The target is a short subunit dehydrogenase from Muricomes intestini, possibly just one domain of it. Its site spans a strand and the flanking helices and loops, mixing nonpolar patches with charged side chains.

Target sequence: MKTMLIAGAGKGLGLSLAKAFGKEGFQIALIARNEEKLQSMVKELQDQGIEASYYPADLTKKEAVENAVADIKEKYGSIDVLELSPVPTTAPPRHSGECYGGKCYGAL

Starting antibody Fv: VH: QVQLVQSGAEVRKPGASVKVSCKASGDISNLRRASWVRQAPGQGLEWMGGIYPPSGKTNYAQAFQGRVTITANESTSTAYMELSSLRSEDTAIYYCAREIRGRLGLAYWGAGTLVTVSS VL: DIQMTQSPSTLSASIGDRVTITCRASEGIYNDLAWYQQKPGKAPKLLIYKASTLQSGAPSRFSGSGSGTDFTLTISSLQPDDFATYYCQQYLLIPLTFGGGTKLEIK

Modelled complex:
Amino acid sequence: MKTMLIAGAGKGLGLSLAKAFGKEGFQIALIARNEEKLQSMVKELQDQGIEASYYPADLTKKEAVENAVADIKEKYGSIDVLELSPVPTTAPPRHSGECYGGKCYGAL
Amino acid sequence: QVQLVQSGAEVRKPGASVKVSCKASGDISNLRRASWVRQAPGQGLEWMGGIYPPSGKTNYAQAFQGRVTITANESTSTAYMELSSLRSEDTAIYYCAREIRGRLGLAYWGAGTLVTVSS
Amino acid sequence: DIQMTQSPSTLSASIGDRVTITCRASEGIYNDLAWYQQKPGKAPKLLIYKASTLQSGAPSRFSGSGSGTDFTLTISSLQPDDFATYYCQQYLLIPLTFGGGTKLEIK
């Protein structure tokens, strides 16, 4: 089974993508700061028969992101697809080069 | 390995408060949420709430909302649970328990702290 | 909140018996289900996580099965050390919730 990670998850595009990939057999891991919002997203995915788990973490804190990724890999084995939702101006740790509004920032 | 050491037994009168501590020691790098679980005499397990120590974010079960406060001191690896407005029904053993990497349930448990509430 | 219904509440069995304890979640929890063993005067001990994964150090006679809403803990051949109370617990969503427990007694 393949795993999709959505970093900076919110109720808009992130949840819509999670539903689309979940219908294709992906299990979904959600990272964001707000645990209550994450729980509601997991419940929406659950109601559609999509396996999901959440990982409260501040994407601007490197250690928190590293712990969340380690937890996801421990639960699911691998991360096959990464979706990064738009984030505040504070730059978080990144796995590879990322671009926002036409500007690209360095990788981790 | 990890050890969770809880503070000693407490006796209180109705209306008072109690604060229980839980210190983690050993290889604590994989610990995640600290949870508090109580067990009244002859009864089952009841989750009260928990805390993520680095962020200080807390969640409480609705039955305890407004009466329980959970805090943590990350520099001492210690979590605390304070229960206010005590009633005789709060007589119970209060366990601290820790989640670990991977969201695999409550992997480590303290030995429990008996809190007795009597007039 | 996700309610966990555990049955039976008390079970009498003899050494060597095969024992089955059931747990039902009020809504789907995938495999985010743990089983705990508790002996009198002791803290609960994690026995099984992810519904069927045996915790390190737990005896191989314990097994878990199920997914979604219906789960089972099985002891293949009951031993003296197995007389205890067993709890299931979901950890998909906060609040974390436990079943009411099953006390396993000597017949």

Binder residues are marked HC (heavy chain) or LC (light chain) and numbered sequentially along each chain; unmarked residues are the target's. All structures and outcomes are model predictions, so experiments might show something different.

## Variant 1

Does HC R32->T + HC R103->Q leave predicted binding better or worse than the starting design's? Far worse.

Originally, HC R32 forms a salt bridge with D71, while HC R103 hydrogen-bonds to the Y54 backbone and lies against Y54 and Y55. The variant cannot be placed reliably, suggesting that one or both arginines anchor the complex. The start remains the current lead.

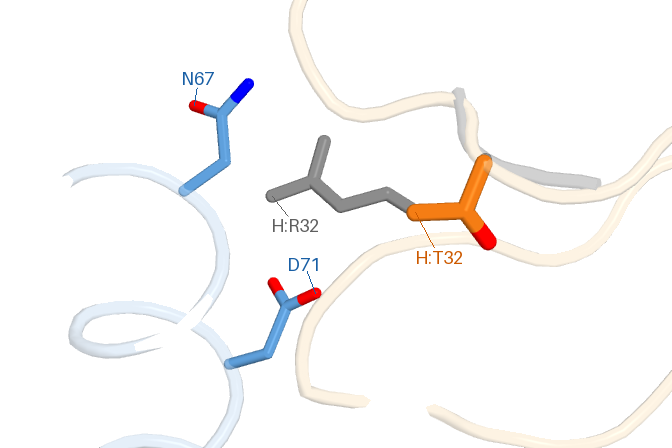
HC R32->T is overlaid on the earlier pose near N67 and D71, with the old side chain gray, the new orange and target residues blue. These views use one predicted model apiece and draw its polar contacts as dashes; the description keeps to bonds found in a majority of the models.

## Variant 2

Is tighter or looser binding expected after HC R103->L + LC L92->T? Much looser.

No dependable binding arrangement emerges. Leucine lacks the hydrogen-bonding group of HC R103, and threonine offers V42 less nonpolar surface than LC L92. Either could be responsible.

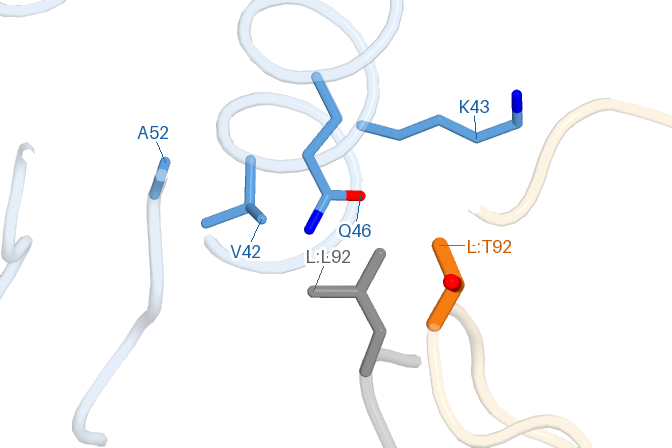
LC L92->T is shown with V42, K43, Q46 and A52.

## Variant 3

Does LC G28->R + LC D32->K compromise modelled binding? Yes, severely.

In the current lead, the LC G28 backbone hydrogen-bonds to Q46 and LC D32 pairs with K75. The variant's placement is uncertain, but lysine facing K75 plausibly turns attraction into repulsion.

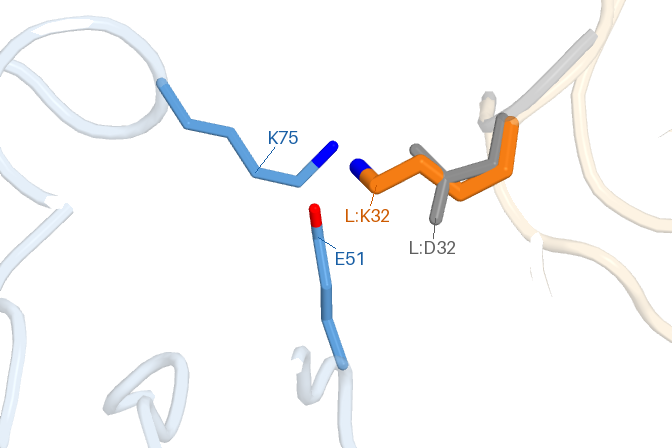
LC D32->K is overlaid on the earlier pose beside E51 and K75.

## Variant 4

How is predicted binding affected by HC L31->Y + LC Y30->F? Very positively, making this the current lead.

LC F30 gives up the tyrosine's hydrogen bonds to the Q46 and I50 backbones, but keeps its packing and adds G49, suggesting that the ring matters more than the hydroxyl. LC E27 and LC L92 also gain contact with Q46. HC position 31 has no stable contact before or after, though its contribution cannot be excluded.

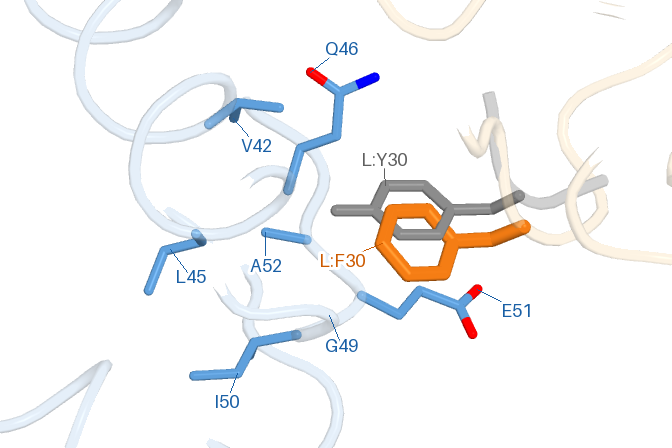
LC Y30->F is shown with Q46, G49, I50 and E51.

## Variant 5

Is HC S55->V + HC I100->G harmful or helpful to the modelled complex? Helpful, and both changes carry forward.

HC V55 rests against P56, a nonpolar pairing that serine does not make. HC position 100 still has no lasting contact, though glycine may let its loop adjust. Nearby, HC Y31 now meets E63 and A64, and HC S29 hydrogen-bonds to N67 as HC R32 leaves it.

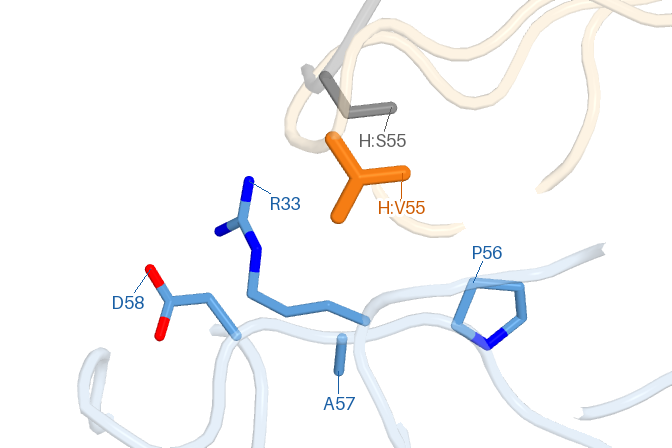
HC S55->V is shown with target residues R33, P56, A57 and D58.

## Variant 6

Does LC N31->F + LC L93->G make computed binding better or worse than the current lead's? Far worse.

Glycine removes the packing of LC L93 against Q39, V42 and K43, and neighbouring LC I94 stops packing against Q39. LC position 31 only grazes E51 either way, so the missing leucine is the likelier cause.

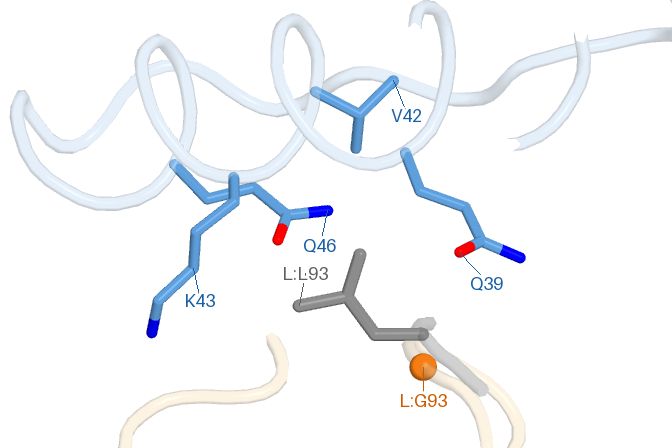
LC L93->G is shown with Q39, V42 and K43.

## Variant 7

Is predicted binding tighter or looser after HC R101->Y + LC E27->R + LC G28->E + LC F30->W? Looser.

HC Y101 touches A70 and E74 but lacks arginine's salt bridge to E74. LC R27 trades a bridge with K43 for one with D47, LC E28 keeps the backbone bond to Q46, and the bulkier LC W30 loses G49. No single change can be blamed.

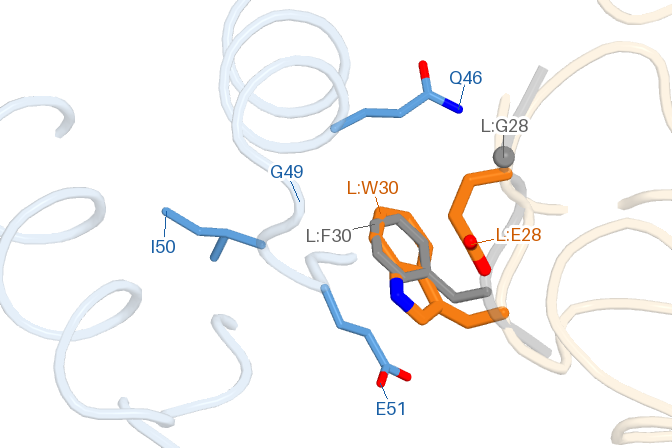
LC F30->W + LC G28->E is shown with Q46, G49, I50 and E51.

## Variant 8

Is HC R101->Q + HC R103->D + LC E27->N + LC L93->N expected to compromise binding? Yes, badly.

The changes remove the charged partners of E74 and K43, the arginine along Y54 and Y55, and the leucine covering V42. Together, these losses may explain why no convincing placement is found.

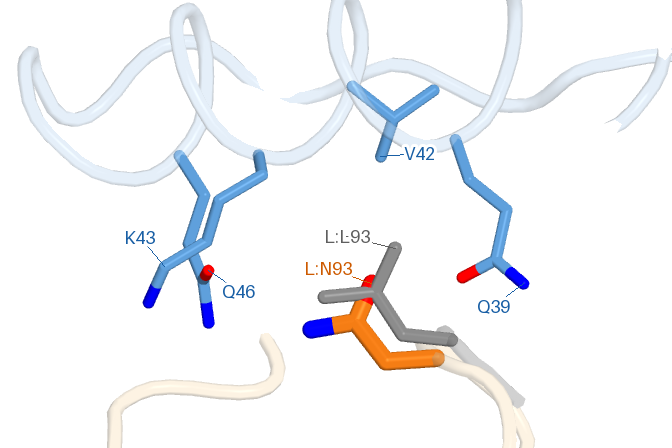
LC L93->N is overlaid on the earlier pose near Q39, V42 and K43.

## Variant 9

How is computed binding affected by HC Y52->F + HC V55->E? It isn't, really, so the current lead stands.

HC F52 still lies against E35 and P56, so the hydroxyl seems dispensable. HC E55 gives up valine's contact with P56 and merely brushes D58, without evident net cost.

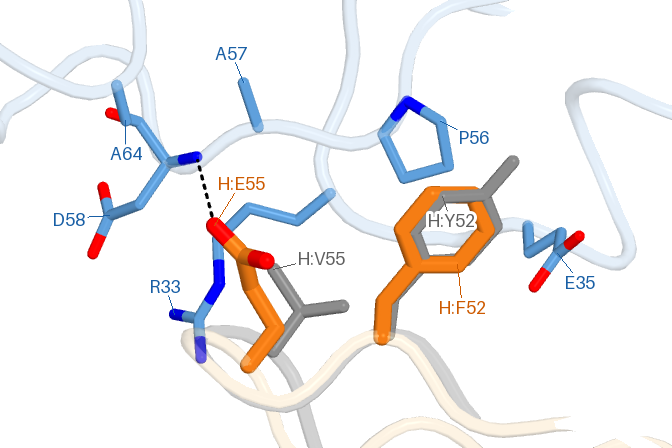
HC Y52->F + HC V55->E is shown with E35, P56 and D58.

## Variant 10

Is LC G28->Y + LC F30->I harmful or helpful to the predicted complex? Very harmful.

LC I30 retains Q46 and E51 but loses G49 and I50, perhaps because a branched chain cannot cover this loop as a flat ring does. LC Y28 and LC E27 also lose their hydrogen bonds to Q46.

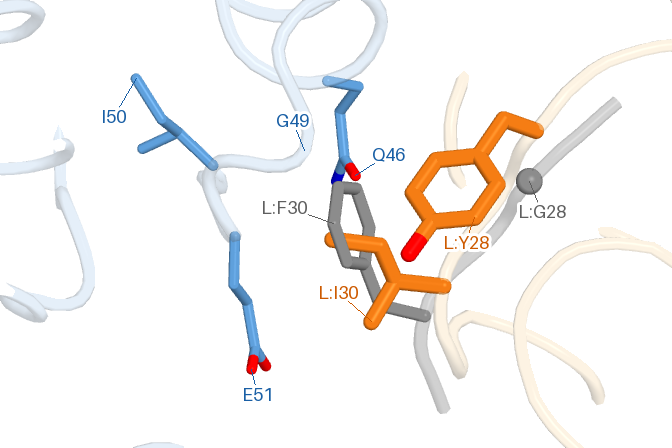
LC F30->I + LC G28->Y is shown with Q46, G49, I50 and E51.

## Variant 11

Does HC R32->Y + HC Y52->I + HC P54->A + HC K57->S leave modelled binding better or worse? Better, and this becomes the current lead.

HC Y32 replaces a salt bridge to D71 with packing there and hydrogen bonds to N67 and D71. HC S57 hydrogen-bonds to E35, whereas lysine only skims E36. HC I52 keeps P56 but releases E35, and HC A54 grazes target R33. Meanwhile, HC R101 loses its E74 bridge and bonds to N67. The new hydrogen bonds may drive the gain, but no change is tested alone.

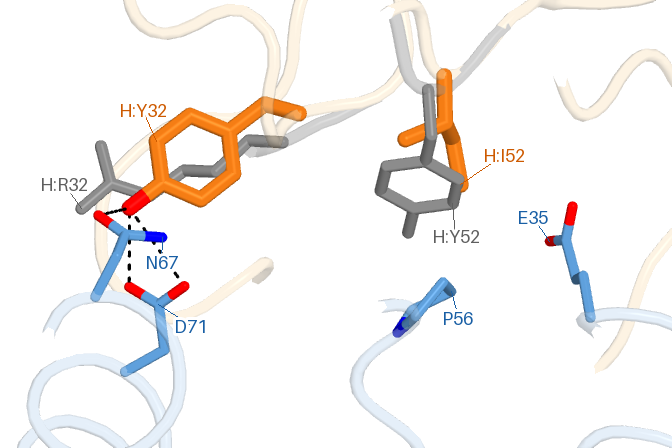
HC R32->Y + HC Y52->I is shown with E35, P56, N67 and D71.

## Variant 12

Is computed binding tighter or looser after HC L104->Q + LC E27->R? Looser.

LC R27 gains a salt bridge to D47, but loses the Q46 hydrogen bond and puts positive charge beside K43. As in variant 7, losing the K43 pairing probably hurts. HC Q104 touches K75 just as leucine does, though it may share the blame.

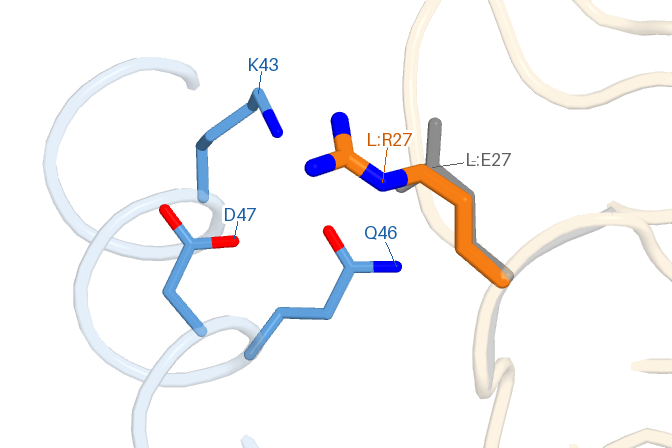
LC E27->R is shown with K43, Q46 and D47.

## Variant 13

Does LC G28->Y + LC N31->D compromise predicted binding? No, it stays about the same, and neither change is kept.

LC Y28 preserves the Q46 hydrogen bond, which uses only its backbone. This points to LC F30->I as the main problem in variant 10, although the backgrounds differ. LC D31 brings negative charge near E51, which asparagine only brushes, with no apparent penalty.

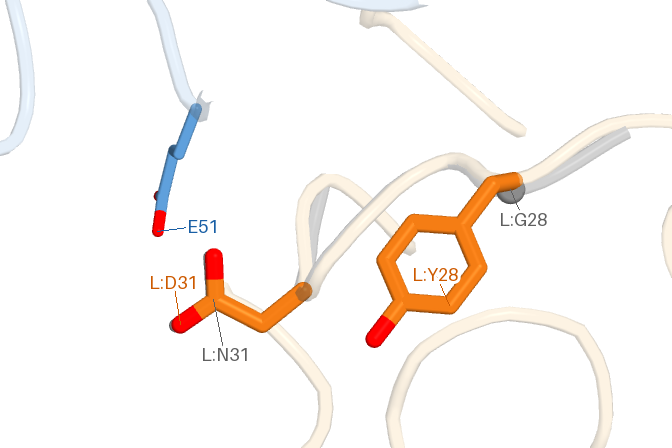
LC G28->Y + LC N31->D is shown with E51.

## Variant 14

How is modelled binding affected by HC V55->I + LC L96->F? Hardly at all, leaving the current lead in place.

Like valine, HC I55 covers target R33, P56 and A57, and LC F96 only just reaches Y54. The added bulk apparently finds little new surface.

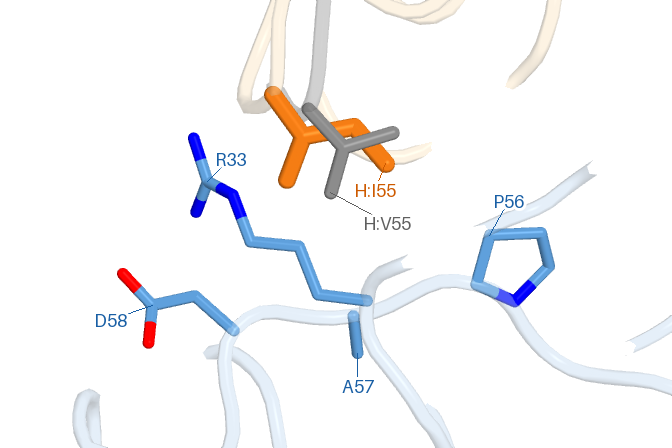
HC V55->I is shown with target residues R33, P56 and A57.

## Variant 15

Is HC Y31->L + LC I94->T harmful or helpful to the computed complex? Roughly neutral, and neither change is kept.

HC L31 loses E63 and the A64 backbone bond but picks up A57. LC T94 adds hydrogen bonds to Q39, while HC Y32 and HC R101 lose theirs to the N67 side chain. Gains and losses may cancel.

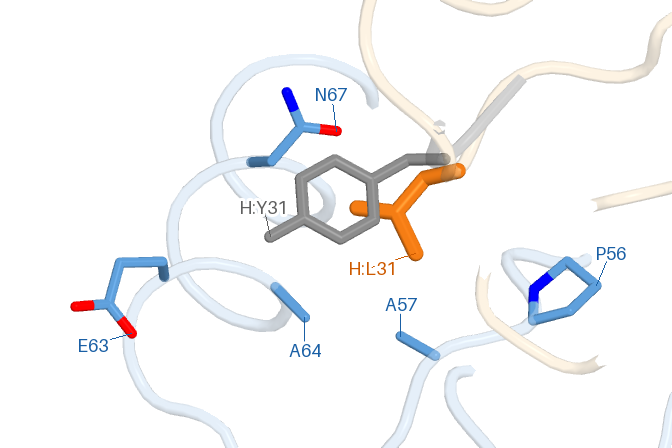
HC Y31->L is shown with A57, E63, A64 and N67.

## What this target wants

The best design is variant 11, which includes the changes from variants 4 and 5 and is predicted to bind far better than the start.

Final sequence: VH: QVQLVQSGAEVRKPGASVKVSCKASGDISNYYRASWVRQAPGQGLEWMGGIIPAVGSTNYAQAFQGRVTITANESTSTAYMELSSLRSEDTAIYYCAREGRGRLGLAYWGAGTLVTVSS VL: DIQMTQSPSTLSASIGDRVTITCRASEGIFNDLAWYQQKPGKAPKLLIYKASTLQSGAPSRFSGSGSGTDFTLTISSLQPDDFATYYCQQYLLIPLTFGGGTKLEIK

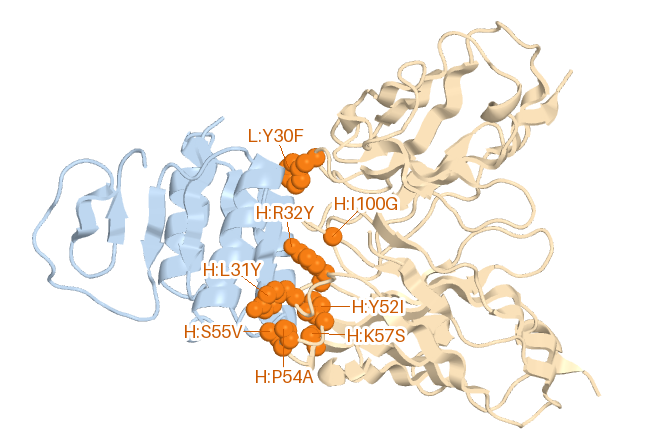
The final complex shows the target in pale blue, the binder in pale orange and side chains that differ from the start as orange spheres.

On the light chain, the predictions favor phenylalanine at LC 30 against Q46 and G49 through E51, leucines at LC 92 and LC 93 over V42, and acidic residues at LC 27 and LC 32 facing K43 and K75.

On the heavy chain, they favor HC R103 along Y54 and Y55, with HC Y32 and HC R101 bonding to N67 and D71. Nonpolar side chains at HC 52 and HC 55 cover P56, and the small, polar HC S57 meets E35. HC 31, HC 55 and LC 94 appear tolerant of substitution.

The predictions disfavor replacing HC R103, reversing the charge at LC 27 or LC 32, stripping nonpolar bulk from LC 93, and removing the ring at LC 30. Each preference is an inference, because every variant combines several changes.